Q: Which surface of the target does this nanobody cover? The target is a DUF4397 domain-containing protein from Parapedobacter.

Target: MKKLMLLMLGGAMVATSAVAKEPQTQTAAKPDETALNKAYDEKMDAAALANGTLWGISNLSVGVYITAINTSTSQTYNLVVPANSTGAPSVSLPTGTYDISVSTSSVFANIYISDDDDSYTVNNVYYHTFYNITISNIAATVVAVSYP

Starting nanobody: QVQLQESGGGLVQAGGSLRLSCAASGHTSSILVTGWFRQAPGKEREFVGAIIWAVGVTSYADSVKDRFTISRDNAKNTVYLEMNNLKPEDTAVYYCAAQTKATGPFPNEDGWDYWGQGTQVTVSS

Folding the sequences together gives this model.
Amino acid sequence: MKKLMLLMLGGAMVATSAVAKEPQTQTAAKPDETALNKAYDEKMDAAALANGTLWGISNLSVGVYITAINTSTSQTYNLVVPANSTGAPSVSLPTGTYDISVSTSSVFANIYISDDDDSYTVNNVYYHTFYNITISNIAATVVAVSYP
Amino acid sequence: QVQLQESGGGLVQAGGSLRLSCAASGHTSSILVTGWFRQAPGKEREFVGAIIWAVGVTSYADSVKDRFTISRDNAKNTVYLEMNNLKPEDTAVYYCAAQTKATGPFPNEDGWDYWGQGTQVTVSS
Repeated sequence: MKKLMLLMLGGAMVATSAVAKEPQTQTAAKPDETALNKAYDEKMDAAALANGTLWGISNLSVGVYITAINTSTSQTYNLVVPANSTGAPSVSLPTGTYDISVSTSSVFANIYISDDDDSYTVNNVYYHTFYNITISNIAATVVAVSYP
Repeated sequence: QVQLQESGGGLVQAGGSLRLSCAASGHTSSILVTGWFRQAPGKEREFVGAIIWAVGVTSYADSVKDRFTISRDNAKNTVYLEMNNLKPEDTAVYYCAAQTKATGPFPNEDGWDYWGQGTQVTVSS
């Protein structure tokens, strides 16, 4: 069933010769639900591999080094915010839960992070790890660093 | 449900200074970033700069860095754009905008959830 609709595959969409299966009051066979379930499962698997974005911005005169480690796979992603940056560099990484470490080149700083649901700030540090941060495909996750 | 209102625009001679305000109301605790954009006649709207509310970290377009400063007053839910050494090419309608979810790099106009109505800045030579 798709056949009707679909089967549109090889010639299935040639809506003409299959008169034996009239759509209205006919008791035509239902579409094959197995194929629909497979297409649905494949679509869900692709969505599970979607990527999100991790940003960094900093007003520091030193570099800021950000490392995100996926808590399930241990895959690691790095993001560097250069010294005296005026931009917002980013990295793309699979959606999921990450532990995110921020190093401020041994300069005391205030470090802010936000994700889809939560935000946190740690003051007067030069290194900190934020645990269980969500990287989603709905909103970016942002690390922002400033002097105390 | 955030509302933004710009003010402080006007006519100023080249070399002068002007301070714009962006007052936020409504669910202001949801604001992560406030940004400034501008649109000159016949041009596309362009990014000017932004500030992260929680920590006061700022980012600026290269064309205005060193002349423009963004600051905040959390008690008044207001962000300021201080413009110094103004030039005729700074003539534009200035808009403030807010992100309640970070949706990409700052300069990208997409992903800003709320916008003000704009305030005109005119710099005469």

A: It covers a patch of strands and the loops beside them. CDR2 lies across target I57, Y112 and A144 to S146, while CDR3 reaches target W55, A139 and A140. Numbering is sequential along each chain, not an antibody scheme. The structures and binding effects, however plausible, are all computed rather than measured.

Q: Binder S59 in CDR2 hydrogen-bonds to the backbone of target T86. Is binding worse or better with S59R?

A: Better, as predicted, so this mutant becomes the baseline. The pose shifts, and the arginine rests against target I57 and T86, hydrogen-bonding to target N59 and the backbones of S58, S85, T86 and G87. Its reach probably finds partners that serine cannot.

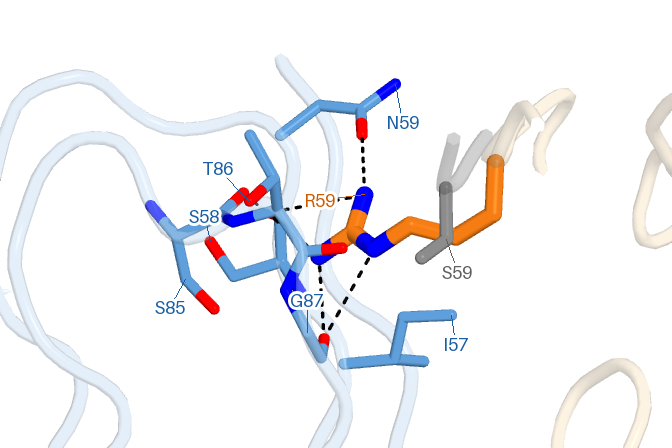
S59R, with the old side chain gray, the new one orange, and target I57 to N59 and S85 to G87 blue. Here and below, any dashes link polar atoms that lie close in one sampled model; a bond that most other predictions lack is treated as absent in the text.

Q: R59 holds that network, and binder T103 in CDR3 only grazes target A140. Is R59Y+T103I an upgrade?

A: Yes, a large predicted upgrade, and both swaps carry forward. In a shifted pose, Y59 lies against target I57, G87 and A88, while binder T58 and Y60 gain hydrogen bonds to target N59 and T86, respectively. I103 meets target Y112 and V142 and bonds backbone to backbone with A140. Burying more nonpolar surface could help at either site.

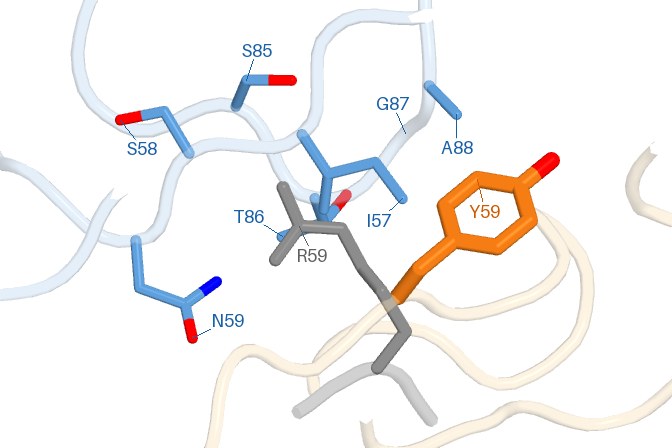
R59Y beside target I57, N59 and S85 to A88.

Q: In CDR2, G56 brushes target N59, and V57 nestles against target I57, A144, V145 and S146. What's the binding verdict on G56K+V57I?

A: Unfavorable: much weaker predicted binding, with no reliable placement on the target. Losing glycine's flexibility or crowding the valine's site could be responsible.

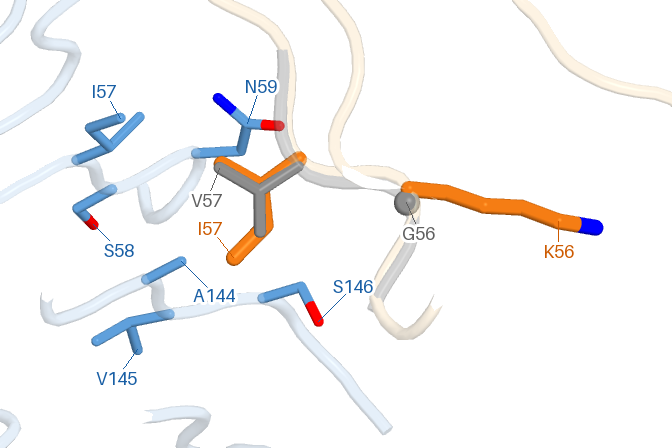
G56K+V57I laid onto the baseline pose, near target I57 to N59 and A144 to S146.

Q: Binder V57 has those same neighbors, and A102 in CDR3 skims target A139. Does V57Y+A102E make a weaker binder?

A: Yes, a far weaker one in the model, and no convincing pose emerges. Tyrosine may be too bulky, and glutamate may be unwelcome near the target's acidic loop around D116, but the effects cannot be separated.

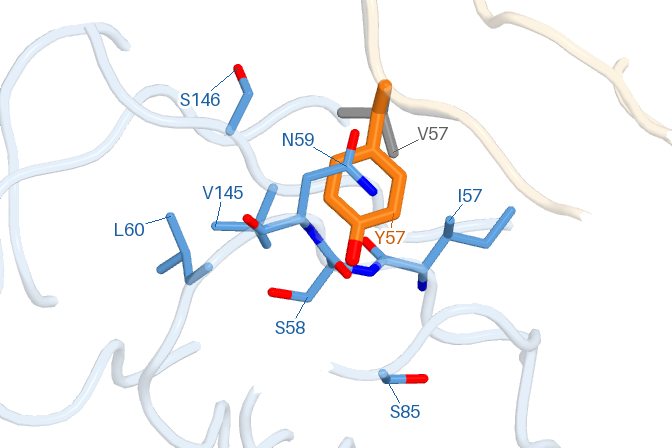
V57Y laid onto the baseline pose, near target I57 to L60, V145 and S146.

Q: Take binder V57 alone, between target I57 and the A144 to S146 strand. Is binding worse or better with V57I?

A: Much worse, by prediction, again without a dependable pose. One extra methylene is enough, which suggests that valine already fills the available space.

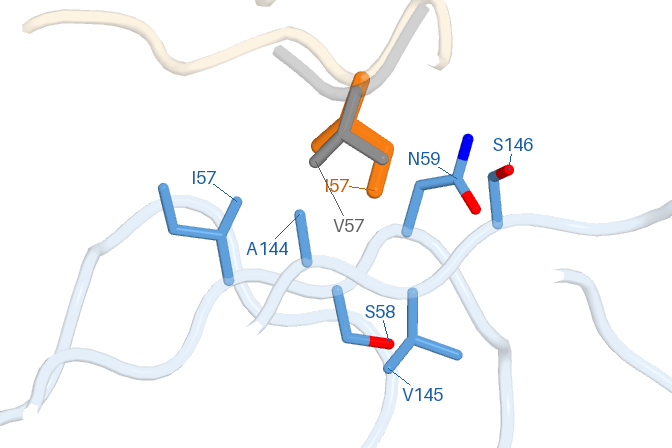
V57I among target I57 to N59 and A144 to S146.

Q: Binder Y59 lies against target I57, G87 and A88. Is Y59R an upgrade with I103 in place?

A: No, a large predicted downgrade. Arginine touches target I57 and T86 and hydrogen-bonds to S58, N59 and G87, but binder T58 and Y60 lose their bonds to the target. This isolates tyrosine's advantage, which may lie in packing well while letting its neighbors bond.

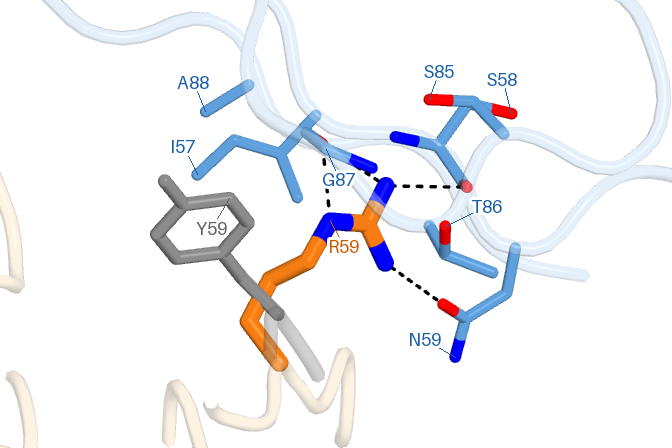
Y59R beside target I57, N59 and S85 to A88.

Q: A54 in CDR2 touches target Y112, and Y59 still covers target I57, G87 and A88. What's the verdict on A54L+Y59D?

A: Unfavorable: far weaker computed binding, and no trustworthy pose. Aspartate would put a charge on a largely nonpolar patch, and leucine may crowd target Y112. Either could contribute.

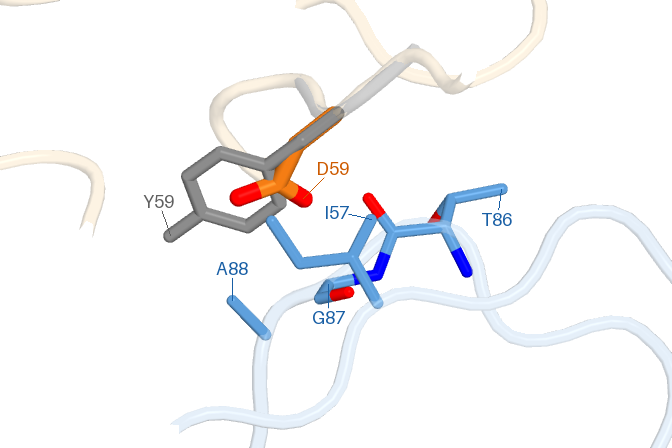
Y59D laid onto the baseline pose, near target I57 and T86 to A88.

Q: Binder Y59 sits on that patch, while G104 in CDR3 hardly reaches target A140. Would Y59S+G104T weaken binding?

A: Yes, predicted binding is much weaker. Serine keeps target I57 but gives up G87 and A88, and threonine only brushes target W55 and A139. The missing ring is a plausible cause, though replacing glycine might also strain CDR3.

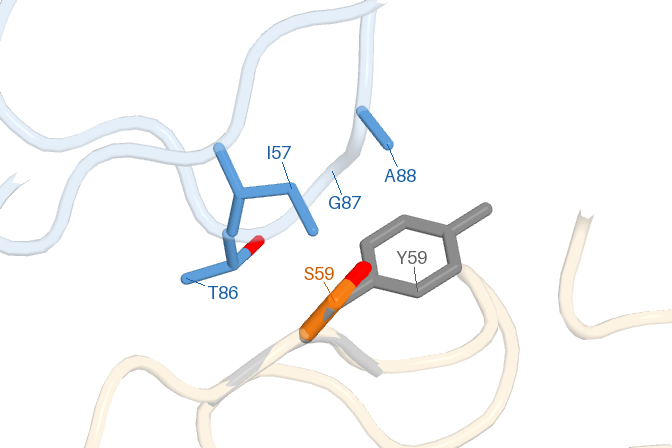
Y59S beside target I57 and T86 to A88.

Q: Binder A54 rests on target Y112. Is binding worse or better with A54L by itself?

A: Far worse in the model. Leucine still touches target Y112, so the contacts don't explain the drop. Perhaps only a small side chain lets CDR2 sit comfortably against that ring.

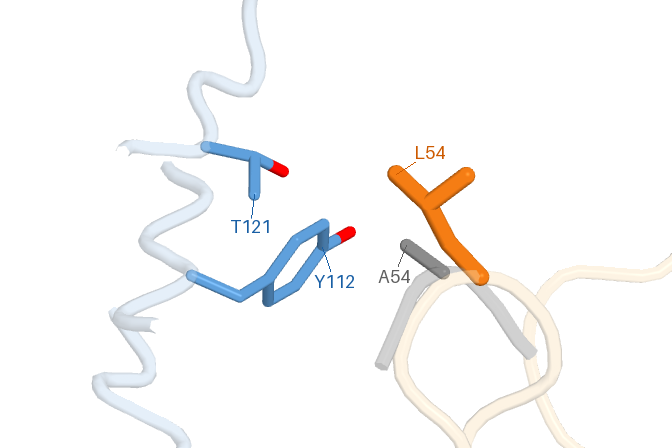
A54L beside target Y112 and T121.

Q: Binder V57 sits against target I57 and A144 to S146, and binder I103 meets target Y112, V142 and the A140 backbone. Is V57L+I103D an upgrade?

A: No, a large predicted downgrade, with no credible bound arrangement. Leucine may overfill the valine's site, as isoleucine seems to, and aspartate is costly to bury against nonpolar side chains. Neither swap is isolated, and the baseline stays.

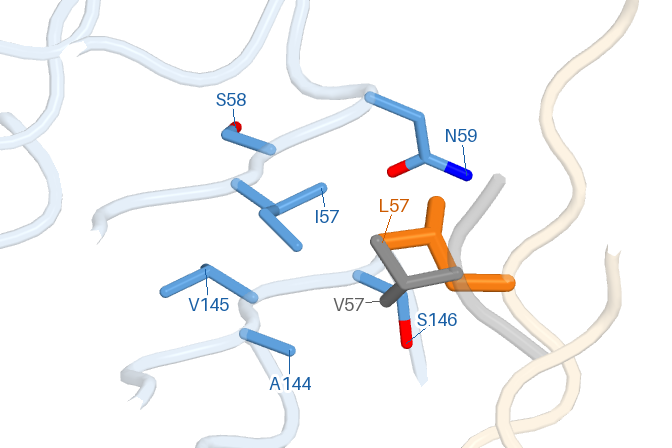
V57L among target I57 to N59 and A144 to S146.

Q: L32 in CDR1 has no lasting contact with the target. In CDR3, A102 skims target A139 and P105 leans on target W55. What's the binding verdict on L32K+A102F+P105F?

A: Favorable: stronger predicted binding, and all three join the baseline. K32 hydrogen-bonds to target S114. F102 covers target Y112, S114 and V142 and pairs its backbone with A140, while F105 spans target W55 and A88. The pose shifts, giving binder K101 salt bridges to target D116 and D117, although some contacts go, including binder I103's with target Y112. The rings probably cover surface that smaller residues leave open, but the credit belongs to the set.

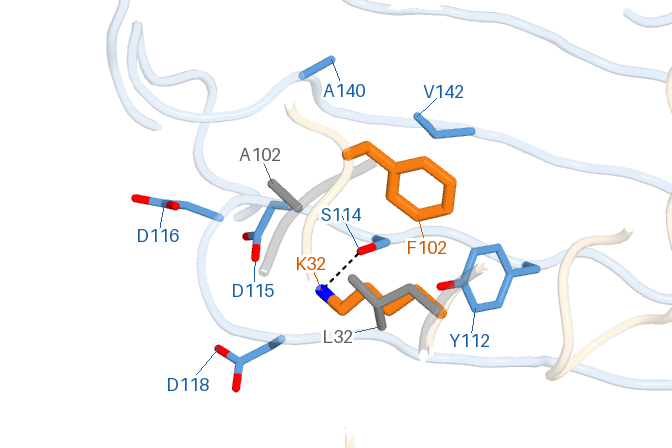
A102F and L32K, with the old binder laid onto the new pose, near target Y112, S114, D116, A140 and V142.

Q: In CDR3, F106 touches target I57, and P107 has no stable partner. Does F106P+P107D make a weaker binder?

A: Yes, it is predicted to be weaker. Neither new residue holds the target, and binder F102 loses target Y112 and S114, though binder F105 picks up target I57. Removing a ring and moving a proline may reshape the loop.

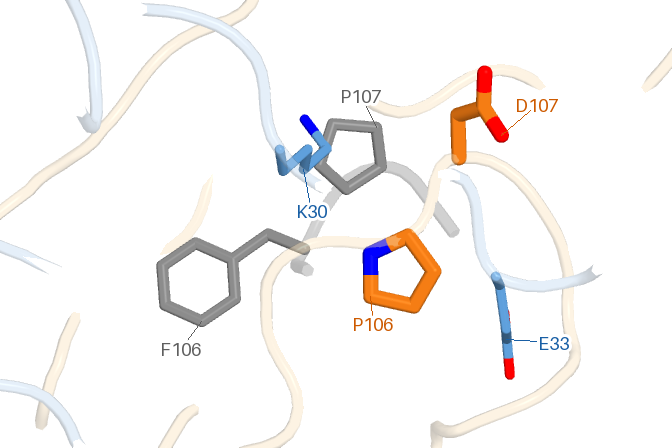
F106P+P107D, with the old binder laid onto the new pose and target K30 and E33 drawn.

Q: Binder I103 now rests on target A139, and P107 remains free of the target. Is binding worse or better with I103T+P107D?

A: Worse, as modelled. Threonine only grazes target A140, and aspartate finds no steady partner. Binder K101 loses target D117, and binder F105 loses target A88. Reduced nonpolar contact at binder position 103 is one possible reason.

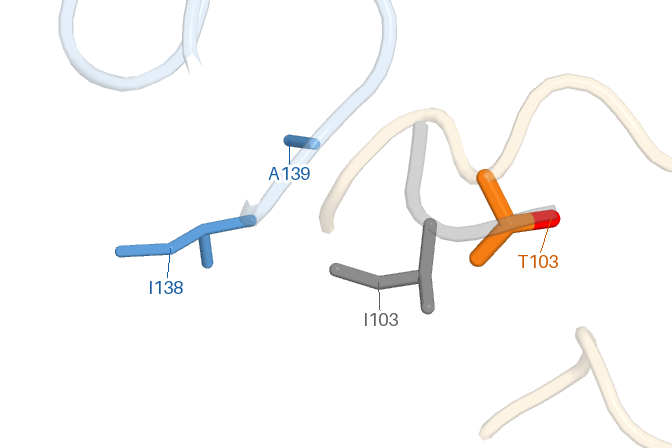
I103T beside target I138 and A139.

Q: In this baseline, binder Y59 touches target G87, and F106 touches target I57. Is Y59S+F106P an upgrade?

A: No, a predicted downgrade. Serine bonds to the backbone of target T86, but proline makes no lasting contact. Binder K32 loses target S114, and binder V55 loses target N110 and S146. Removing both rings may loosen the wider fit.

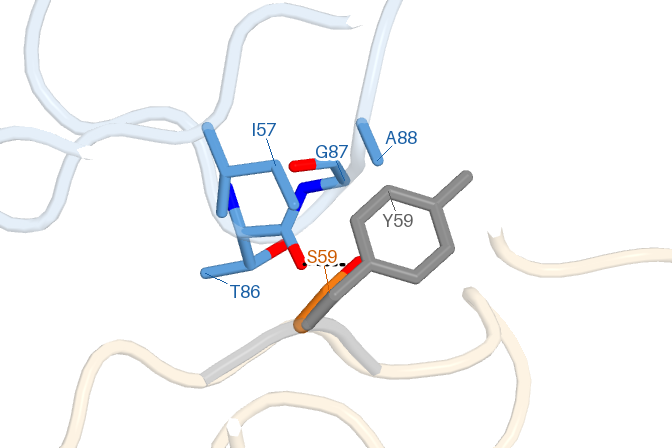
Y59S, with the old binder laid onto the new pose, near target I57 and T86 to A88.

Q: V55 in CDR2 lies against target N110 and Y112, and its backbone bonds to target S146. Binder F102 covers target Y112, S114 and V142 and pairs its backbone with A140. What's the binding verdict on V55S+F102M?

A: Unfavorable: far weaker predicted binding. Serine keeps only target Y112, while methionine holds target Y112, V142 and the A140 backbone but gives up S114. Binder K32, T58 and K101 also each lose a polar link, to target S114, N59 and D116, respectively. Valine and phenylalanine may cover the surface around target Y112 more fully, though either swap could account for the drop.

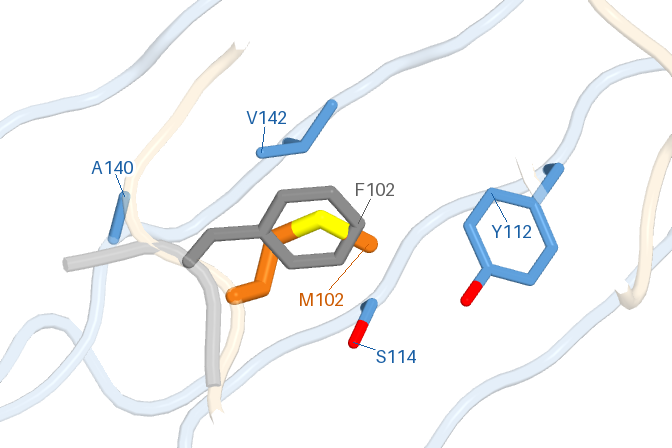
F102M, with the old binder laid onto the new pose, near target Y112, S114, A140 and V142.

Q: Binder Y59 still touches target G87. Does Y59S alone make a weaker binder?

A: Yes, it is expected to be weaker. Binder S59 and Y60 both bond to the backbone of target T86, yet the pose shifts, binder K32 loses target S114, and binder V55 loses target N110 and S146. Tyrosine seems to help position the nanobody as a whole.

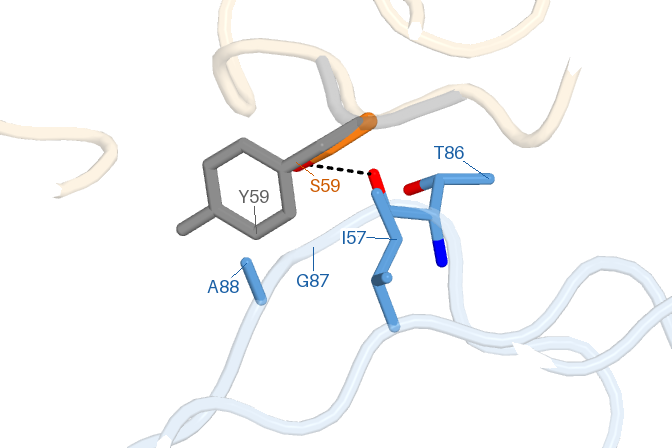
Y59S beside target I57 and T86 to A88, with the old binder laid onto the new pose.

Q: Neither V33 in CDR1 nor P107 in CDR3 stays in contact with the target. Is binding worse or better with V33A+P107D?

A: Better, by prediction, and both swaps are kept. Neither new residue makes a steady contact. Binder Y59 gains target T86 and binder K101 loses its salt bridge to target D117, which does not clearly explain the gain. P107D also appears in two losing mutants, and neither swap is tested alone.

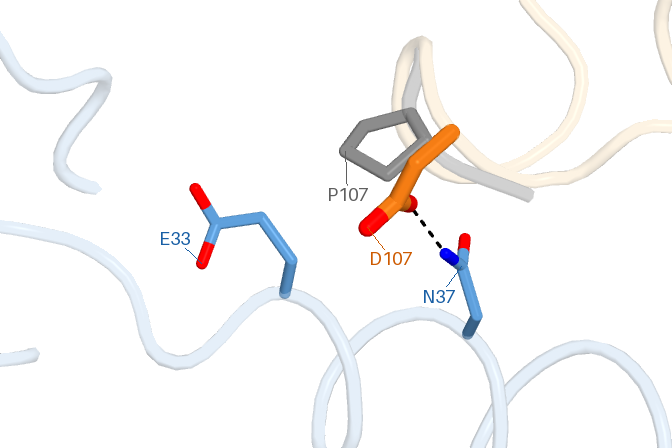
P107D with target E33 and N37.

Q: Which design comes out best overall?

A: That mutant, with a confidently modelled interface and far better predicted binding than the start. It carries L32K+V33A+S59Y+A102F+T103I+P105F+P107D.

Final nanobody: QVQLQESGGGLVQAGGSLRLSCAASGHTSSIKATGWFRQAPGKEREFVGAIIWAVGVTYYADSVKDRFTISRDNAKNTVYLEMNNLKPEDTAVYYCAAQTKFIGFFDNEDGWDYWGQGTQVTVSS

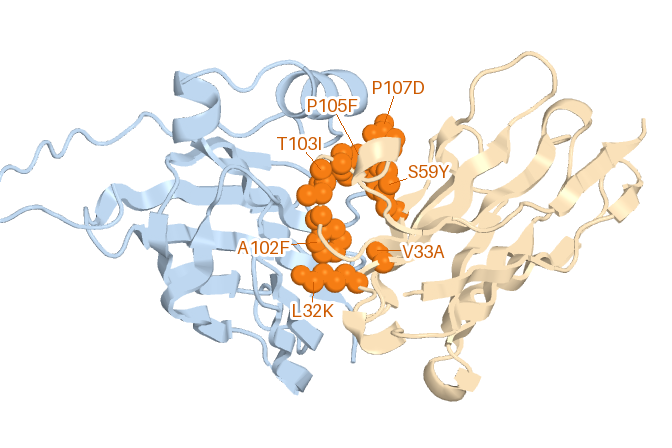
The whole final complex, with the target pale blue, the binder pale orange and side chains that differ from the start as orange spheres.

Q: What does this target want from a binder?

A: The predictions favor a closely fitted CDR2. Binder I52, A54 and V55 gather on target Y112, with alanine preferred to leucine at 54. Binder position 57 favors valine, against target I57 and A144 to S146. Binder position 59 favors tyrosine over arginine or serine, lying across target I57, T86 and G87.

In CDR3 they favor aromatic and nonpolar side chains: F102 on target Y112 and V142, I103 on target A139, and F105 and F106 on target W55. Binder lysines supply polar links, K32 to target S114 and K101 to target D116. These preferences are less certain, since they rest on combined swaps or, for K101, on contacts alone.

The predictions argue most clearly against enlarging binder A54 or V57 and against removing the ring at 59. They also caution against serine at 55, methionine at 102, a polar residue at 103 or proline at 106, though those appear only alongside other swaps.